The target was dTDP-4-dehydrorhamnose 3,5-epimerase (RfbC): MELGFSTYNLETHQTKDTSDSRVNGELTVVWRDWDEIINVPKMVYVNSVNPKQVKGPHLHQNRTTYFYCIDGKIVIIIQDKKGDFHEIESESGKPILVSVSNGVGAAIINPGNNVAKVLVLADIAWKPNDNEMKNIKFEDYDWNKWK

The starting design was a 68-residue minibinder: SNATPEERAILRRARRKVDAGEAIELDEIEAAQTVLERVLKEDPNGPDAPEYRRLLKQLIALELGEQI

Co-folded model of the target and the binder:
């Protein structure tokens, strides 16, 4: 039985200067067209969430969305098809990708004190007035848990 | 304009909320877009078309902002 979401650790490597082997940064792979881990993205965007604010909950009729917190921290709240809530914490220092299948409700809350930034990949691009996304309500969910 | 009285009320309400910076529910955005897309297709050079295009552009931007 599928819950309608999955979490993946993103491939991350320290990088080194070629001349002296000094660590000069880090590379995180979000998507490659030959990886076959996620559906081919058709739209990629960055969504920001102000401290303590919620975006969603929304449900996509056909689109699978993938969330990667690139700055700050978020909690992704998912209501599975049985109506049970799942809380996935994500922060910029622990690169994970969270997939949410079509037909599954999701929202994002920033529990922190700084703006969070989320890289989002979608396998179906948004088009104006496509009636693909629905605003929904998470009945009985206590958002104050994260405020 | 070829909008019905009910459709004109939808557009006027959406225009008022856009101008006031008020929140507009997604279904209200979609209803207004559906009206605007039809009236502009049927009468692209009518006297209201410039205003309808402006409102449509504003509603498209608001709908994009709803994406998470």
């Amino acid at each position: 039985m599928e819950l309608g979401f999955s979490t993946y650790n993103l491939e991350t490597h320290q990088t080194k200067d070629t001349s002296d082997s000094r660590v000069n940064g880090e590379l995180t792979v979000v998507w490659r067209d030959w990886d076959e881990i996620i559906n081919v993205p058709k739209m990629v965007y960055v969504n920001s969430v102000n401290p303590k604010q919620v975006k969603g909950p929304h449900l996509h009729q056909n689109r699978t969305t993938y969330f990667y917190c690139i700055d700050g921290k978020i909690v992704i709240i998912i209501q599975d098809k049985k109506g049970d809530f799942h809380e996935i914490e994500s922060e910029s220092g622990k690169p994970i990708l969270v997939s949410v299948s079509n037909g599954v409700g999701a929202a994002i809350i920033n529990p922190g004190n700084n703006v969070a930034k989320v890289l989002v990949l979608a396998d179906i691009a948004w088009k104006p007035n496509d009636n693909e996304m629905k605003n929904i309500k998470f009945e009985d969910y206590d958002w104050n848990k994260w405020k | 304009s070829n909008a019905t009285p009910e459709e004109r009320a939808i557009l006027r309400r959406a225009r008022r909320k856009v101008d006031a910076g008020e929140a507009i529910e997604l279904d209200e955005i979609e209803a207004a877009q559906t009206v605007l897309e039809r009236v502009l297709k049927e009468d692209p050079n009518g006297p209201d078309a410039p205003e309808y295009r402006r409102l449509l552009k504003q509603l498209i931007a608001l709908e994009l902002g709803e994406q998470i």

The target site combined strand residues, including Tyr45, Asn47, Lys55 and His58, with a stretch running from Trp126 to Asn135. The binder's second helix lay along that stretch, with Leu26 against the target's Met133 and Asn135, and Gln33, Thr34 and Glu37 around its Asn129. From the third helix, Ile60, Glu63 and Leu64 met the target's Trp126, while the terminal Gln67 and Ile68 extended toward the strands.

All structures and outcomes here were computed, and none was confirmed by experiment. Each design was compared with the reference, meaning the best design up to that point, which at first was the starting sequence.

Q67I, in the binder's tail, left predicted binding about the same. Gln67 had hydrogen-bonded to the target's Arg63 and rested against its Trp126 and Met133. Isoleucine gave up that bond, kept the other two contacts and added the target's Tyr45, while the backbone bond to Asn47 survived. The new nonpolar contact may have roughly offset the lost polar one, and Gln67 stayed.

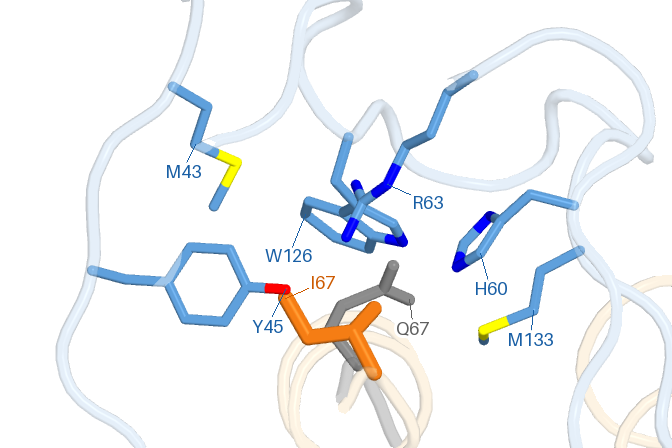
Q67I is shown with the old side chain in gray, the new one in orange and target residues, including Tyr45, Arg63, Trp126 and Met133, in blue. Throughout, dashed lines are the polar contacts of just the one model drawn; the text goes by what most predictions agree on, which may be fewer bonds.

I60A, in the third helix, also made little difference to the ranking. Ile60 had touched the target's Trp126 and Pro128, whereas alanine reached only the proline. Removing most of the side chain at so little cost suggested that this particular tryptophan contact contributed little. The reference was unchanged.

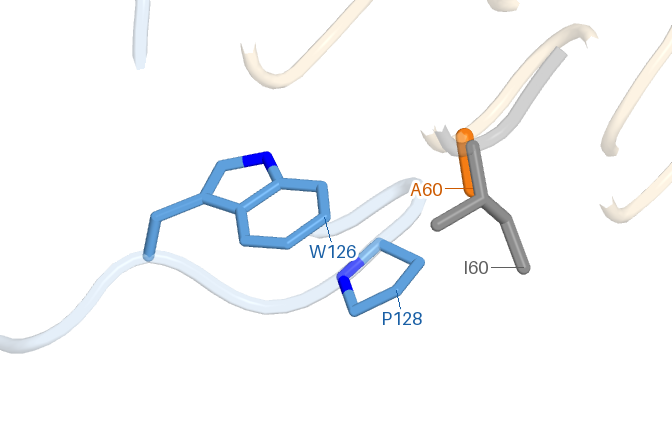
I60A is shown beside the target's Trp126 and Pro128.

With Q67Y, the modelled interaction got weaker. The design could not be placed reliably on the target, so no new contacts could be set against those of glutamine. A large, rigid ring may have been hard to fit in the space near the target's Trp126 and Met133, though that remained an inference. Tyrosine was dropped.

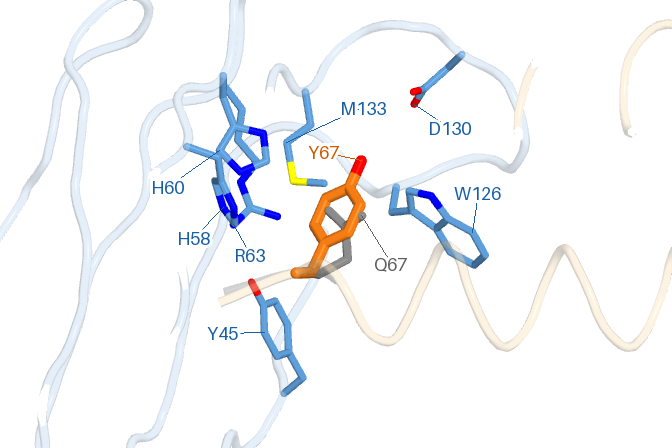
Q67Y is shown with target residues including Tyr45, Arg63, Trp126 and Met133.

Q67L ranked better. Like isoleucine, leucine lost the bond to the target's Arg63, kept the backbone bond to Asn47 and lay against Tyr45, Trp126 and Met133, but it also reached Met43. The neighboring binder residue, Ile68, gained the target's Phe67 and Ala106 while leaving Gly56. Aromatic rings and methionines suit an aliphatic partner, and leucine, which branches farther from the backbone than isoleucine, probably fitted this patch better. This design became the reference.

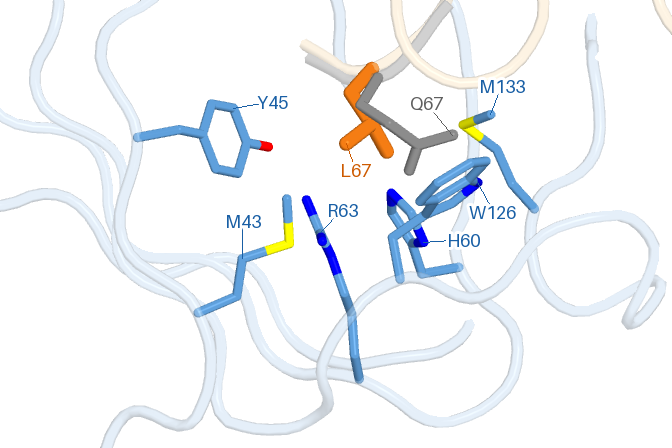
Q67L is shown among target residues including Met43, Tyr45, Trp126 and Met133.

The calculation disfavored I60L. Leucine kept the contact with the target's Pro128 and lost the one with Trp126, while the binder's Glu66 picked up Met133. Alanine had lost the same tryptophan contact without penalty, albeit before Leu67 was present, so the contacts did not explain this result. Ile60 was retained.

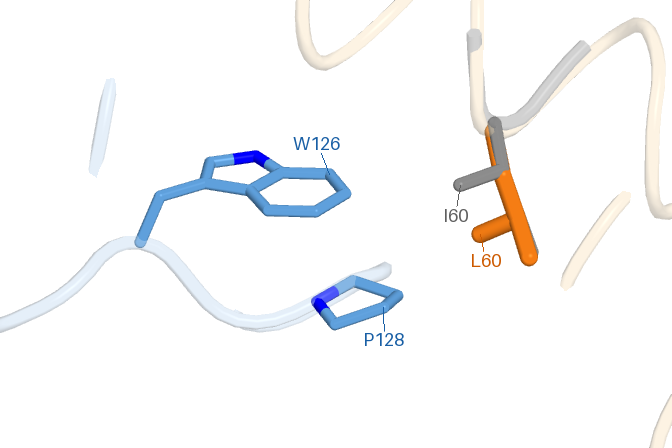
I60L is shown next to the target's Trp126 and Pro128.

L26Y, in the second helix, weakened predicted binding. In the reference, Leu26 lay against the target's Met133, Lys134 and Asn135. Tyrosine no longer touched Lys134, and the binder's Leu67 lost its contact with Met43. A flat ring probably followed this surface less closely than a compact aliphatic group, and leucine stayed.

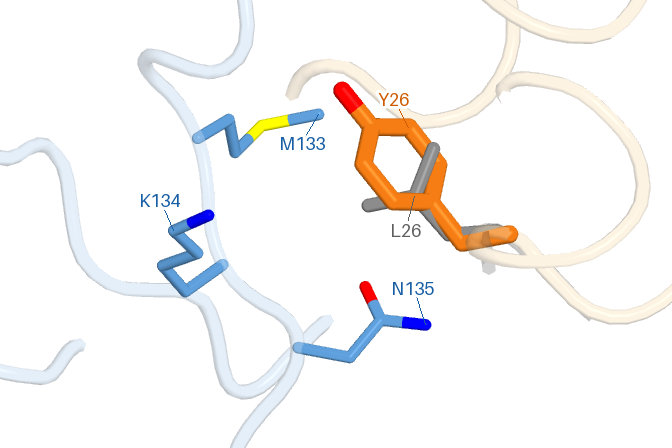
L26Y is shown with the target's Met133, Lys134 and Asn135.

L26R likewise ranked worse and was set aside. Arginine touched the target's Met133 and hydrogen-bonded to its backbone, but it left both Lys134 and Asn135, and the binder's Leu67 again lost Met43. Both replacements at position 26 thus covered less of this segment than leucine did, and a new hydrogen bond apparently could not compensate.

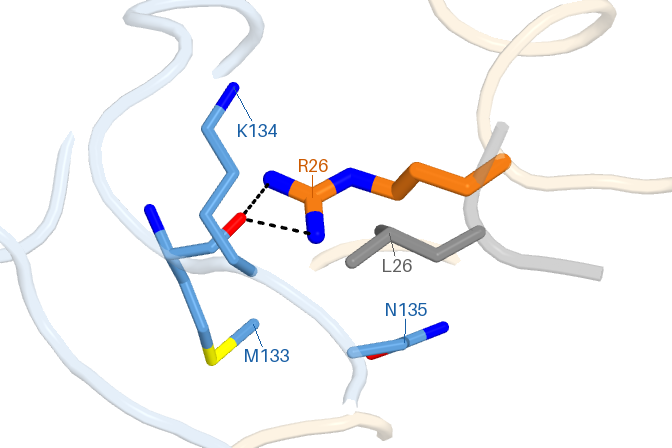
L26R is shown with the target's Met133, Lys134 and Asn135.

E37N had no clear effect on the modelled interaction. Glu37, in the second helix, had hydrogen-bonded to the target's Asn129, which the shorter asparagine only grazed. That bond therefore seemed dispensable, as exposed hydrogen bonds competing with water often are. The binder's Leu67 lost Met43 here too, so that loss alone was unlikely to explain the results at position 26. Glu37 remained.

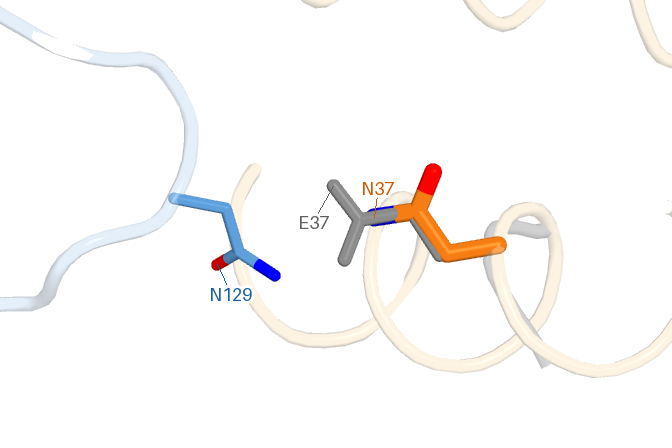
E37N is shown near the target's Asn129.

For E30K, the ranking was essentially unchanged. Glu30, also in the second helix, had only brushed the target's Asn129, Asn131 and Met133. Lysine formed a hydrogen bond to the Met133 backbone, whose carbonyl can accept one from an amine but not from a carboxylate. The cost of restraining and partly desolvating a long, charged side chain may have cancelled the gain. Lysine was not adopted.

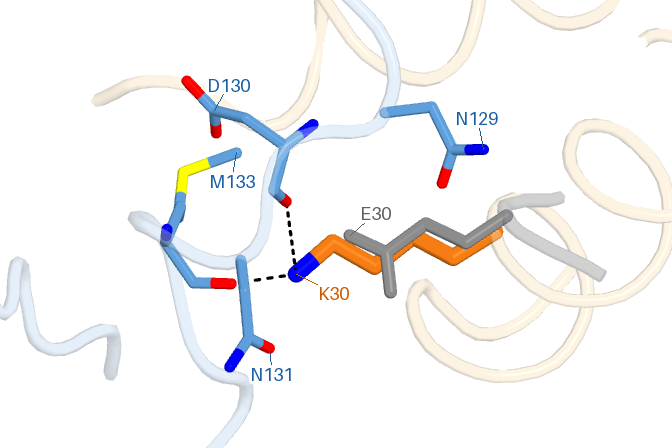
E30K is shown with the target's Asn129, Asp130, Asn131 and Met133.

Predicted binding was weaker with I68A, at the binder's last residue. Ile68 had rested against the target's Lys55, Phe67 and Ala106, and alanine kept only Lys55. The backbone still bonded to the target's Asn47 and added a bond to Tyr45, while the binder's Leu67 lost Met43. Backbone bonding apparently could not replace a hydrophobic side chain long enough to reach into the strands, so Ile68 was kept.

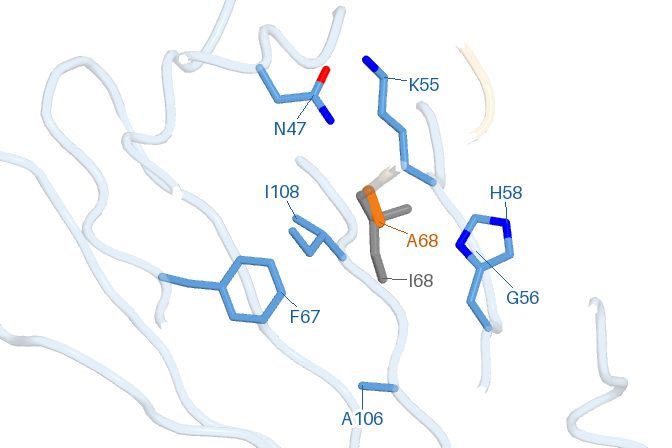
I68A is shown with target residues including Asn47, Lys55, Phe67 and Ala106.

Q58I, in the third helix, was neither favored nor disfavored. Neither glutamine nor isoleucine made a persistent contact with the target, so the added hydrophobic surface had no partner. The contact between the binder's Leu67 and the target's Met43 disappeared again without an evident penalty. The reference stood.

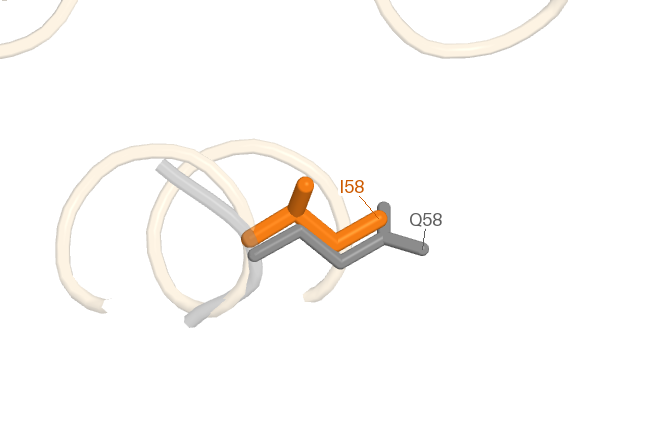
Q58I is shown with no target residue close enough to be drawn.

E63W ranked far worse. Glu63, in the third helix, had lain against the target's Trp126 and Pro128 while hydrogen-bonding to the backbone of Asn129. With tryptophan, the model found no dependable arrangement of the complex. An indole cannot accept a hydrogen bond as a carboxylate does, and its bulk may have crowded the loop, but these possibilities could not be separated. Glutamate stayed.

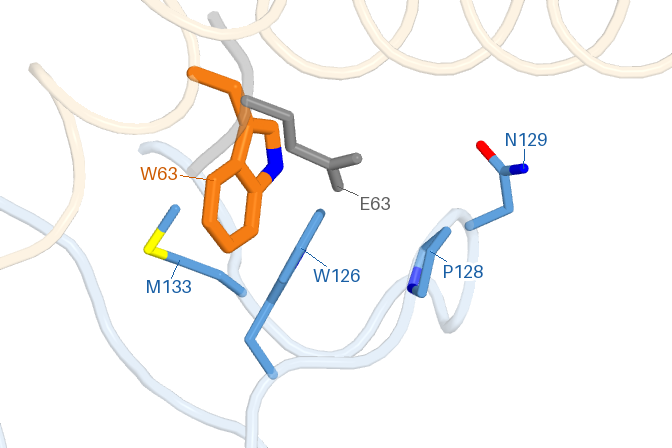
E63W is shown with the target's Trp126, Pro128, Asn129 and Met133.

Q33M made the modelled interaction stronger. From the second helix, Gln33 had touched the target's Asn129 without hydrogen-bonding to it. Methionine preserved that contact and extended it to Pro128. A flexible nonpolar chain of similar length was probably a better partner for the proline ring than an amide. The design, now carrying Met33 and Leu67, became the reference.

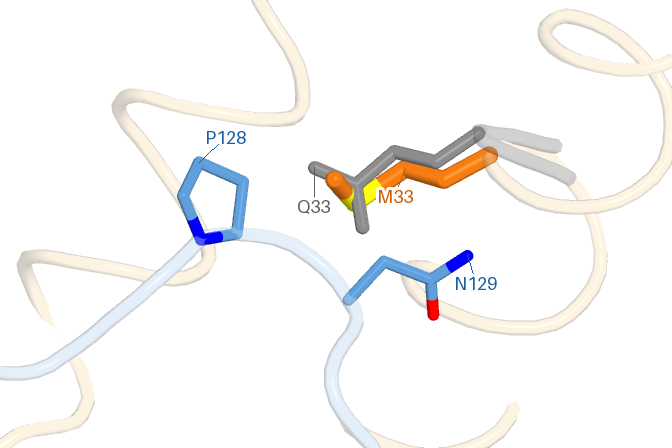
Q33M is shown beside the target's Pro128 and Asn129.

K57E left the ranking about where it was. This third-helix position made no lasting target contact with either side chain, which was consistent with a charge reversal having so little effect. Lys57 was retained.

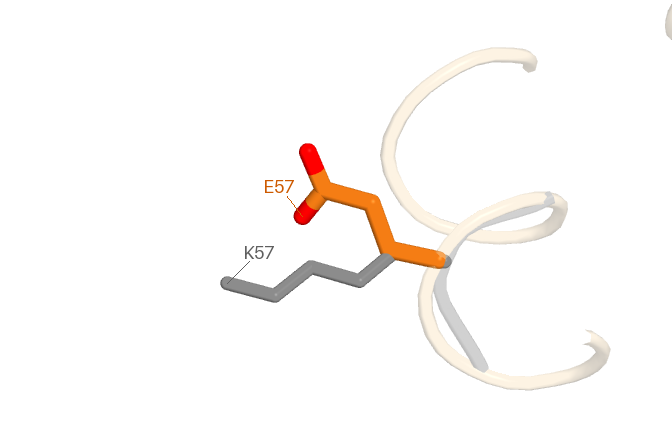
K57E is shown with no target residue near enough to appear.

E30Q was favored by the calculation. Where glutamate had only skimmed the target's Asn129 and Met133, glutamine hydrogen-bonded to the Met133 backbone. Nearby, the binder's Leu26 gained the target's His58, and its Asp27 gained Asn135. Lysine had bonded to the same backbone without benefit, so the bond alone was not a sufficient explanation. A neutral amide may have made it at lower cost and let the helix settle closer, although lysine had been tried before Met33 was present. Gln30 joined the reference.

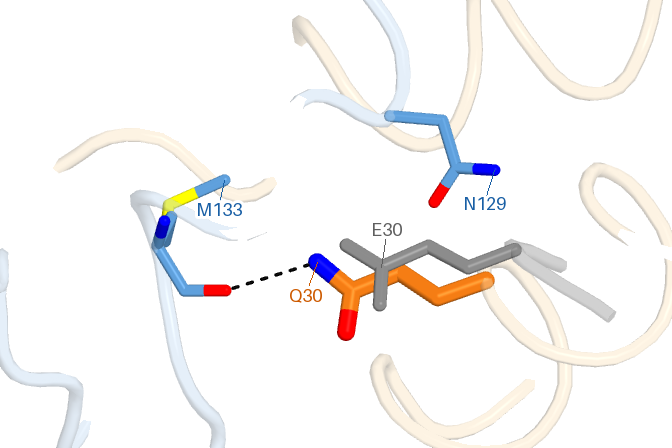
E30Q is shown with the target's Asn129 and Met133.

L64Q produced no appreciable change in predicted binding. Leucine and glutamine both lay against the target's Trp126 from the third helix, suggesting that this contact did not require a fully nonpolar side chain. Leu64 stayed.

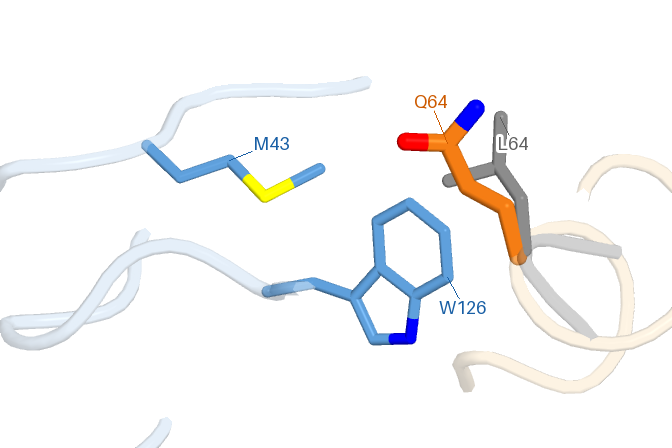
L64Q is shown near the target's Met43 and Trp126.

The best design overall carried E30Q/Q33M/Q67L. It ranked far better than the start, and its interface was predicted with confidence.

Its sequence was: SNATPEERAILRRARRKVDAGEAIELDEIQAAMTVLERVLKEDPNGPDAPEYRRLLKQLIALELGELI

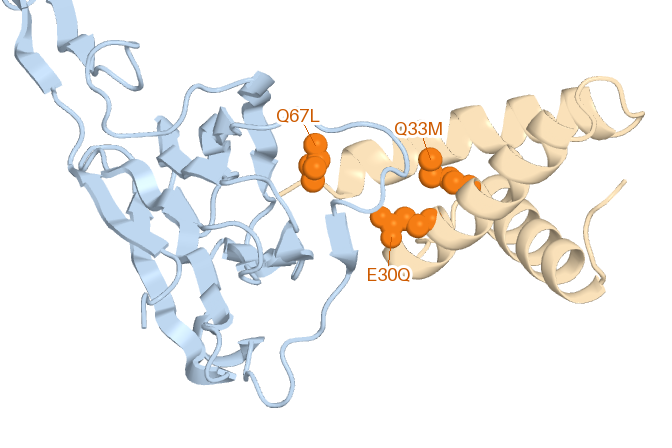
The whole final complex is shown with the target in pale blue, the binder in pale orange and the side chains that differ from the start as orange spheres.

Taken together, the predictions favored a binder with an aliphatic tail and a close fit along the target's Trp126 to Asn135 stretch. In the tail, they favored leucine at position 67, among the target's Met43, Tyr45, Trp126 and Met133, and a substantial hydrophobic side chain such as isoleucine at 68, against its Phe67 and Ala106. The backbone of both residues bonded to the target's Asn47. On the second helix, the preferred residues were leucine at 26 against the target's Met133 to Asn135, a neutral hydrogen-bond donor, glutamine, at 30 for the Met133 backbone, and methionine at 33 beside Pro128. On the third helix, Glu63 was worth preserving, with its bond to the target's Asn129 backbone.

The calculation disfavored large aromatic residues at binder positions 26, 63 and 67, arginine at 26, alanine at 68 and leucine at 60, although alanine was tolerated there. The substitutions tried at 37 and 64, and at 57 and 58 away from the interface, made little predicted difference.